Tuning a nanobody against Alba

The target is the DNA/RNA-binding protein Alba from Pyrococcus horikoshii: MTEEHVVYIGKKPVMNYVLAVITQFHEGAKEVSIKARGRAISRAVDVAEIVRNRFLKDDVDVKEIKIGTEELPTADGRTTNTSTIEIVLARKT

The binder, a nanobody, starts as: QLQLVESGGGLVQAGGSMRLSCAASRNIADSLIGWHRQAPGKQRELVAKILEDAPEYADSVKGRFTISRDNTKNTVYLQMNSLKVEDTAVYYCAAFVSRPFEDYWGQGTQVTVSS

A model of the two together, with the target as the first chain:
Amino acid sequence: MTEEHVVYIGKKPVMNYVLAVITQFHEGAKEVSIKARGRAISRAVDVAEIVRNRFLKDDVDVKEIKIGTEELPTADGRTTNTSTIEIVLARKT
Amino acid sequence: QLQLVESGGGLVQAGGSMRLSCAASRNIADSLIGWHRQAPGKQRELVAKILEDAPEYADSVKGRFTISRDNTKNTVYLQMNSLKVEDTAVYYCAAFVSRPFEDYWGQGTQVTVSS
Repeated sequence: MTEEHVVYIGKKPVMNYVLAVITQFHEGAKEVSIKARGRAISRAVDVAEIVRNRFLKDDVDVKEIKIGTEELPTADGRTTNTSTIEIVLARKT
Repeated sequence: QLQLVESGGGLVQAGGSMRLSCAASRNIADSLIGWHRQAPGKQRELVAKILEDAPEYADSVKGRFTISRDNTKNTVYLQMNSLKVEDTAVYYCAAFVSRPFEDYWGQGTQVTVSS
């Protein structure tokens, strides 16, 4: 049974998310999804690039990148649209 | 080959402090380095890990233990404060090296916390 492994990008330093991704691969994950929205999207790309170009070079690569839009609630009970990204890193064969 | 050598273990009274060192035989700046421990009859468990300057800790040691590294000496440290009898274990240093996905382990150092 394949378990899905996801790292959600927030406001912590980039290296904390890099550590989380690498930890999941170290524990046996074959794919790790990096998800972010809004301002965190640039940071998600940074995380993916640091993982595949520095720490797991030659061992993982980007399998898929998905973009989209998500409706999020605002304080006044309405919604706002925000951009989303999902970057799937996968172990090379 | 990467070799890891732990040192600094021994006997300490509860409430005391101890610092473990893990010396690596080559550069470990780009490695995920961790400390694990195994108490008698228990499974080995992660205590702390560090990637570059980003640490992570097991809940049981947060606030008491600090992991750090000195890349000029290829050494990773575990500062253990407010030690409890439950911290008694063999402590192992480990490095995850990406190519291939390999773990390298030290031989371990005994930490014994007496009441």

The site centres on Alba's helical residues M15, V18, L19, I22 and F55 and loop residue L56, a hydrophobic patch accompanied by polar T23 and H26 and charged R54, D59 and R91. Numbering runs sequentially along each chain, with no antibody scheme. All structures and binding effects here are computed, not measured. Each variant is compared with the parent sequence, the best design so far.

What does E52D/F101W do? In CDR2, binder E52 rests on Alba's M15 and forms a salt bridge with its R54. In CDR3, F101 lies against Alba's L56, D59 and R91.

Prediction: a large loss, with no reliable binding pose. Either the shorter acid or the larger ring could be responsible, and this variant cannot separate them.

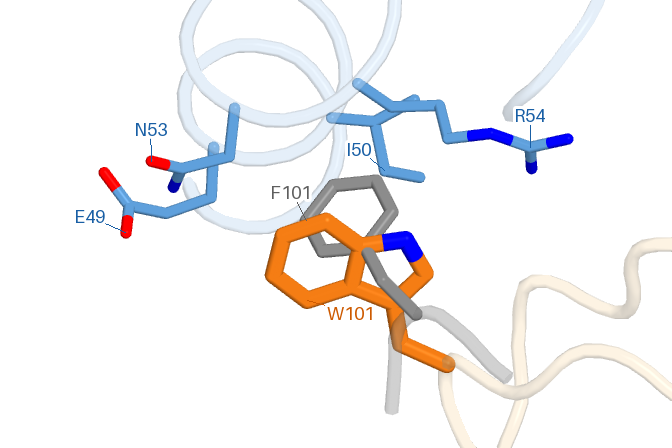
F101W near Alba's E49, I50, N53 and R54, with the old binder overlaid on the new pose (old side chain gray, new orange, target residues blue). Here and below, any dashes link polar atoms that lie close in one sampled model; the text follows the consensus of the predictions, so the two can differ.

How does F96N fare? The ring of binder F96, in CDR3, meets Alba's I22, H26 and L56.

Prediction: strongly deleterious. The nanobody cannot be placed with confidence, probably because a small polar amide cannot cover this largely nonpolar surface as a ring does.

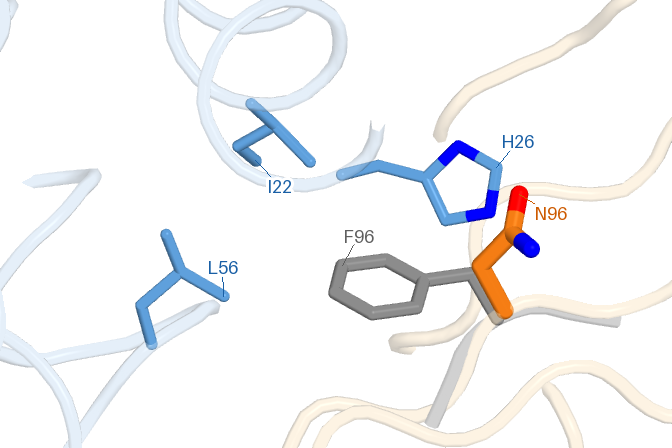
F96N with Alba's I22, H26 and L56.

What about R99N/F101N in CDR3? Binder R99 only grazes Alba's D58 and D59, while F101 sits against the target's L56, D59 and R91.

Prediction: binding diminishes sharply, and the pose is uncertain. The pair removes both an aromatic contact and a positive charge near two acids, and either may matter.

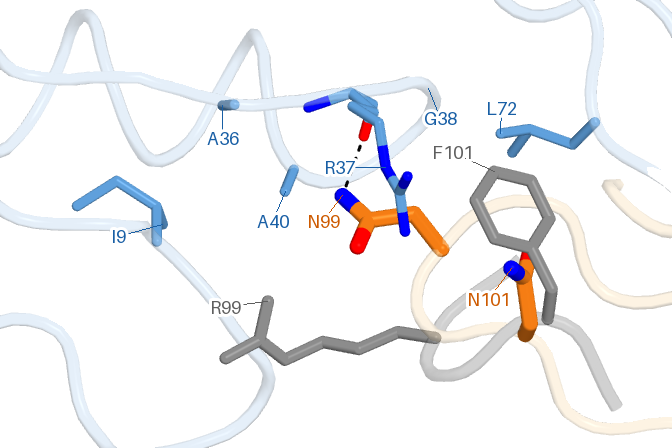
R99N/F101N near Alba's I9, R37 and L72, with the old binder overlaid on the new pose.

How does R99S/F101W compare? It puts serine at the binder position beside Alba's D58 and D59, and enlarges the ring that meets Alba's L56, D59 and R91.

Prediction: a large loss, without a dependable pose. Keeping binder position 101 aromatic is evidently not enough in this pair.

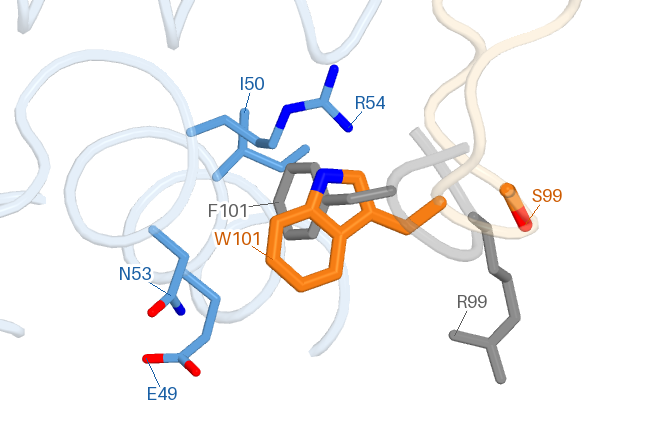
R99S/F101W near Alba's E49, I50, N53 and R54, with the old binder overlaid on the new pose.

What follows from S98R? Binder S98, in CDR3, hydrogen-bonds to the backbone of Alba's F55 and touches its L56.

Prediction: about neutral, so the substitution is not kept. The arginine bonds to the backbone of Alba's F55 and K57 and lies against its F55 and L56. Binder R99 gains packing and a backbone hydrogen bond with Alba's D58, but binder F96 loses touch with Alba's I22. These changes may offset one another.

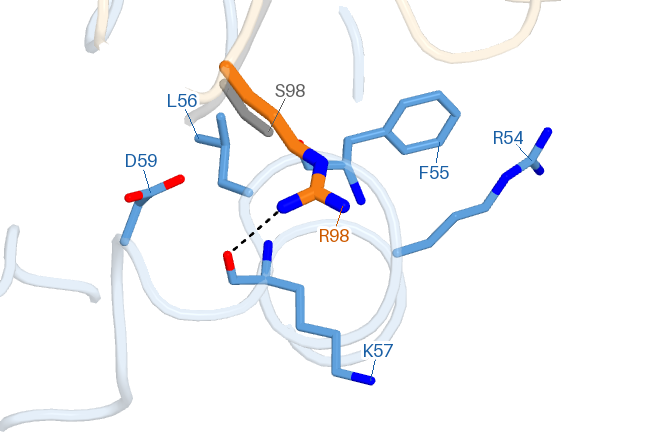
S98R with Alba's R54, F55, L56, K57 and D59.

What does R99S do alone, given that this binder arginine just brushes Alba's D58 and D59?

Prediction: strongly deleterious, leaving no trustworthy pose. Such light contact does not explain the result, though attraction to the nearby acids or an influence on CDR3's shape might.

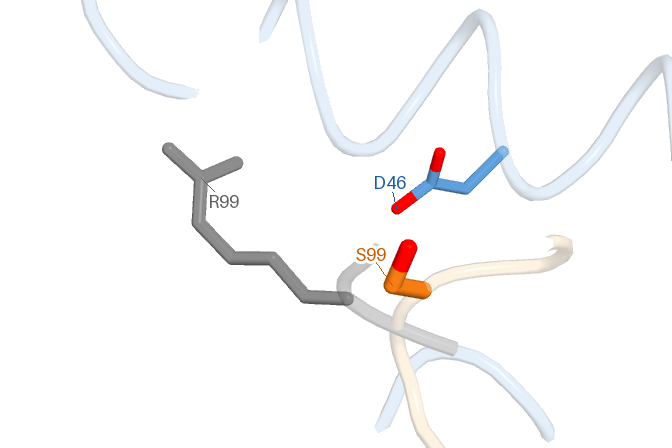
R99S near Alba's D46, with the old binder overlaid on the new pose.

And F101W alone, at the binder ring that meets Alba's L56, D59 and R91?

Prediction: a large loss, with the binding pose unresolved. The bulkier indole may be hard to accommodate with the rest of the nanobody as it stands.

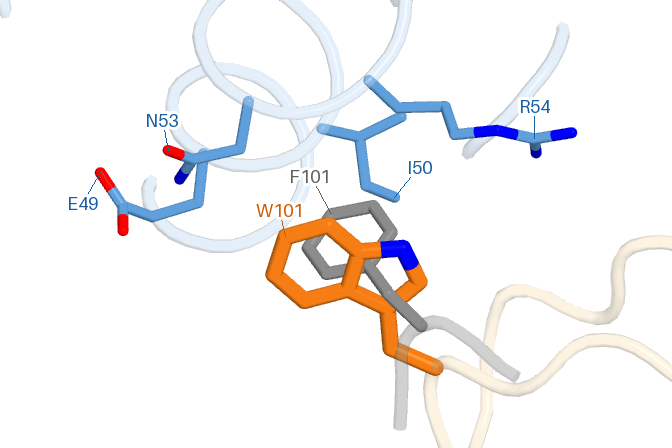
F101W near Alba's E49, I50, N53 and R54, with the old binder overlaid on the new pose.

What happens with E52G/F101W? Alongside the same ring change, it removes the binder side chain that touches Alba's M15 and pairs with its R54.

Prediction: binding diminishes greatly, and no clear pose emerges. Glycine cannot form the salt bridge, but F101W alone is already predicted to be deleterious, so glycine's share is unknown.

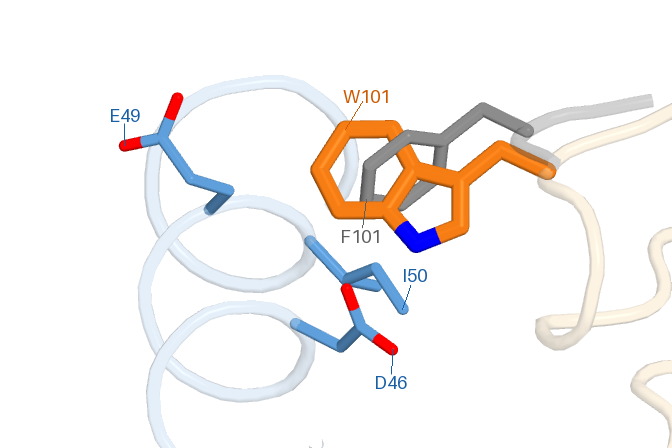
F101W near Alba's D46, E49 and I50, with the old binder overlaid on the new pose.

How does CDR2 respond to K49A/L51M? Binder K49 lies along Alba's L19 and T23 and hydrogen-bonds to the latter. Binder L51 nestles among Alba's M15, V18, L19 and F55.

Prediction: a large loss, with no convincing placement. Alanine gives up the hydrogen bond, and flexible methionine may fit the patch less well than branched leucine, but neither effect is isolated.

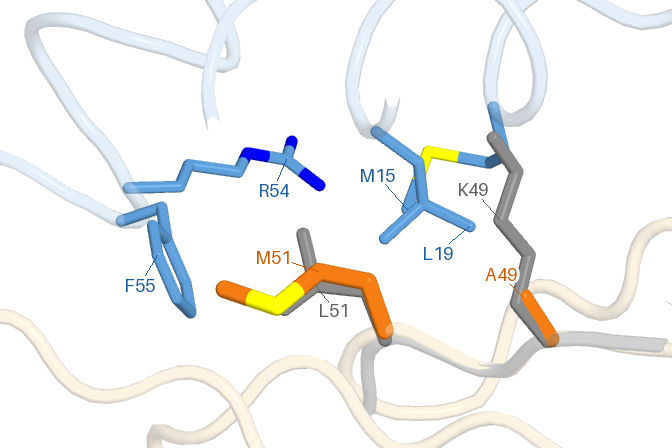
K49A/L51M near Alba's M15, L19, R54 and F55, with the old binder overlaid on the new pose.

What of E56A? Binder E56, in CDR2, makes only glancing contact with Alba's L19.

Prediction: a slight gain, and this variant becomes the parent sequence. Alanine touches Alba's L19 just as lightly, so that contact offers no explanation. Removing a charge beside a hydrophobic patch may help.

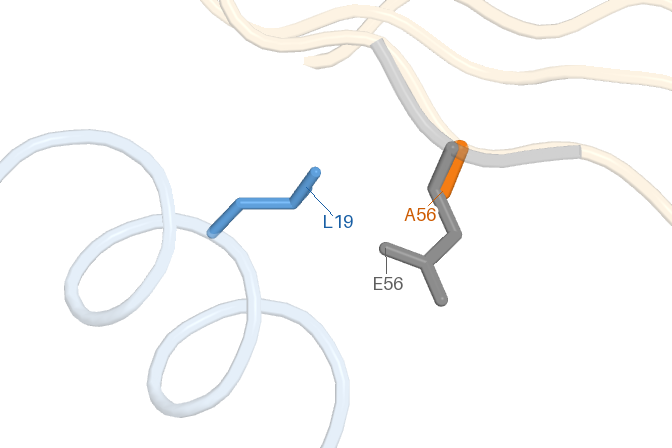
E56A with Alba's L19.

What does R99S do in this new parent sequence? Here binder R99 hydrogen-bonds to the backbone of Alba's K57 and lies against its D58, forming a salt bridge.

Prediction: strongly deleterious, with no reliable pose. Serine has neither the reach nor the charge of arginine, which may account for the loss.

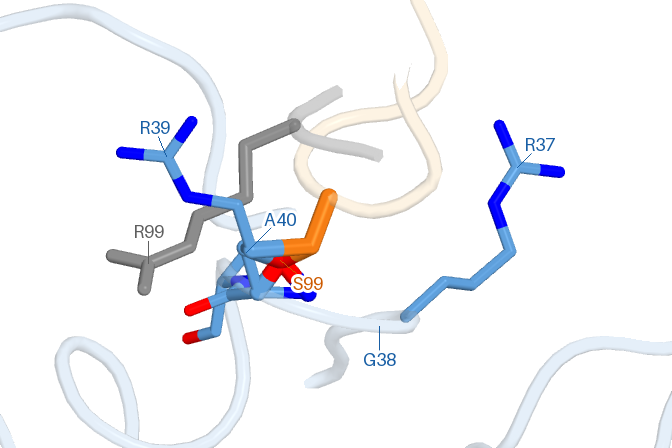
R99S near Alba's R37, G38, R39 and A40, with the old binder overlaid on the new pose.

And R99S/F101W on the same background? Binder R99 engages Alba's K57 and D58, and binder F101 still meets Alba's L56, D59 and R91.

Prediction: a large loss, and the pose is again in doubt. Losing the arginine could suffice, so this says little about the tryptophan.

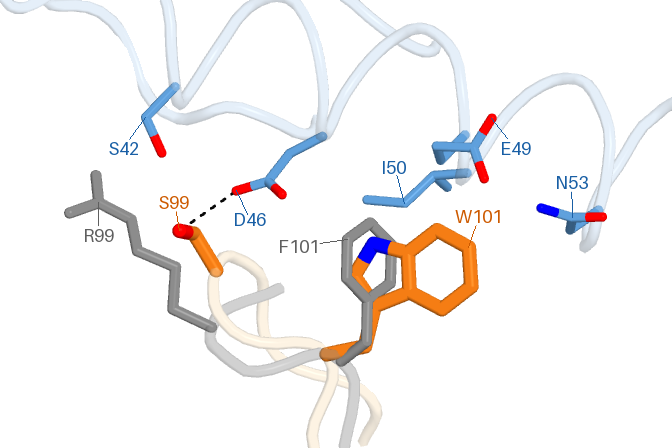
R99S/F101W near Alba's S42, D46, E49, I50 and N53, with the old binder overlaid on the new pose.

What does E52D do by itself? It shortens the binder acid that touches Alba's M15 and pairs with its R54.

Prediction: essentially neutral, and the parent sequence stays. Aspartate keeps both interactions, suggesting that either acid can reach.

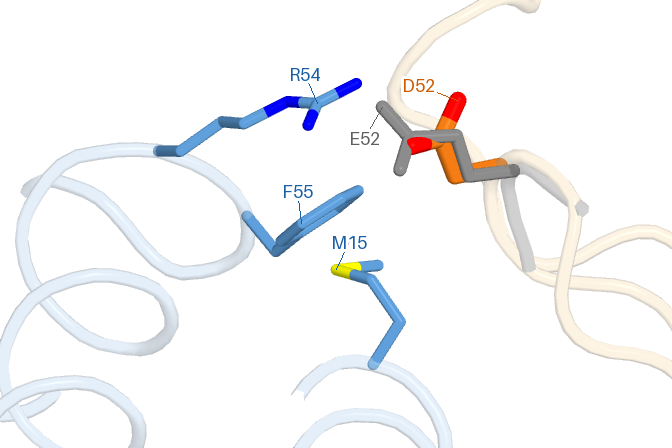
E52D with Alba's M15, R54 and F55.

What about E52D/P55T? It combines that change beside Alba's M15 and R54 with replacement of a CDR2 proline that skims Alba's L19.

Prediction: a large boost to binding, and both substitutions enter the parent sequence. Binder D52 keeps the packing and salt bridge, T55 lightly brushes Alba's N16 and L19, and L32 in CDR1 now meets Alba's H26. Since E52D alone is predicted to be neutral, P55T appears to make the difference, at least alongside D52. Its own contacts are too faint to explain this, but replacing proline may let the backbone settle more favorably.

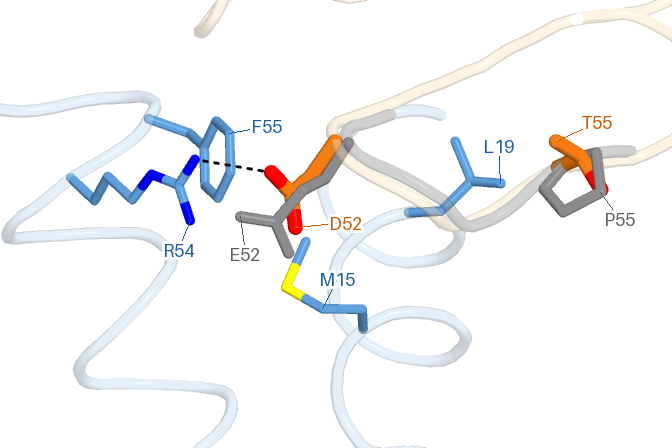
E52D/P55T with Alba's M15, L19, R54 and F55.

How does F96W/F101W fare? In the current parent sequence, binder F96 touches Alba's I22 and H26, and binder F101 meets Alba's L56, D59 and R91.

Prediction: slightly beneficial, and both are kept. Binder W96 covers Alba's I22, F25, H26 and L56, while W101 retains the old ring's partners. Binder S98 loses its bond to Alba's F55 backbone and its contact with L56, and binder R99 no longer packs against Alba's D58. The broader ring at 96 may outweigh these losses, but neither substitution is isolated here. Tolerance of W101 could come from W96 or from the earlier CDR2 changes.

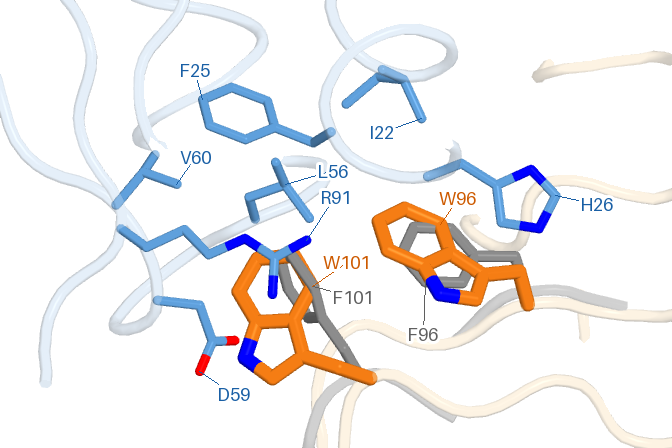
F96W/F101W with Alba's I22, F25, H26, L56, D59, V60 and R91.

The best design overall carries E52D/P55T/E56A/F96W/F101W, with a confidently modelled interface and a large predicted gain over the start: QLQLVESGGGLVQAGGSMRLSCAASRNIADSLIGWHRQAPGKQRELVAKILDDATAYADSVKGRFTISRDNTKNTVYLQMNSLKVEDTAVYYCAAWVSRPWEDYWGQGTQVTVSS

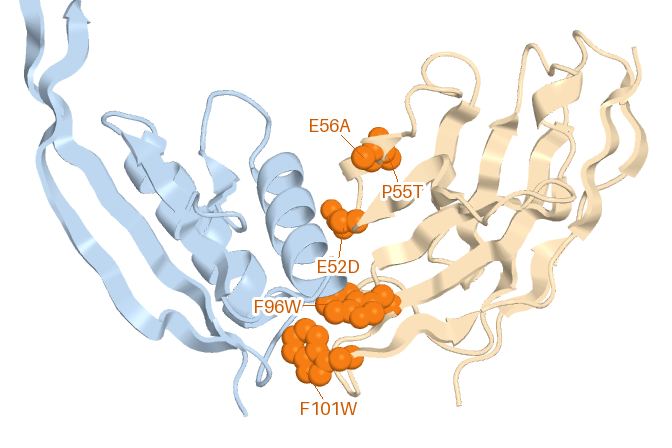
The final complex, with Alba pale blue, the nanobody pale orange and side chains that differ from the start as orange spheres.

Against Alba, the predictions favor a hydrophobic centre with polar partners around it. Binder L51 covers the target's V18, L19, I22 and F55, flanked by the binder's nonpolar A54 and L32. Aromatic rings suit binder position 96, facing Alba's I22 and H26, and position 101, facing its L56, D59 and R91. Around them, binder D30 and an acid at 52 pair with Alba's R54, while binder K49, S98 and D103 hydrogen-bond to Alba's T23, D59 and H26, respectively.

The predictions also favor arginine at binder position 99, threonine over proline at 55 and, slightly, alanine at 56, even though all three positions begin with only faint contacts. They argue against asparagine at 96, serine at 99, and the pairs R99N/F101N and K49A/L51M. Tryptophan at 101 calls for caution, since it is accommodated only in the design that also carries D52, T55 and W96.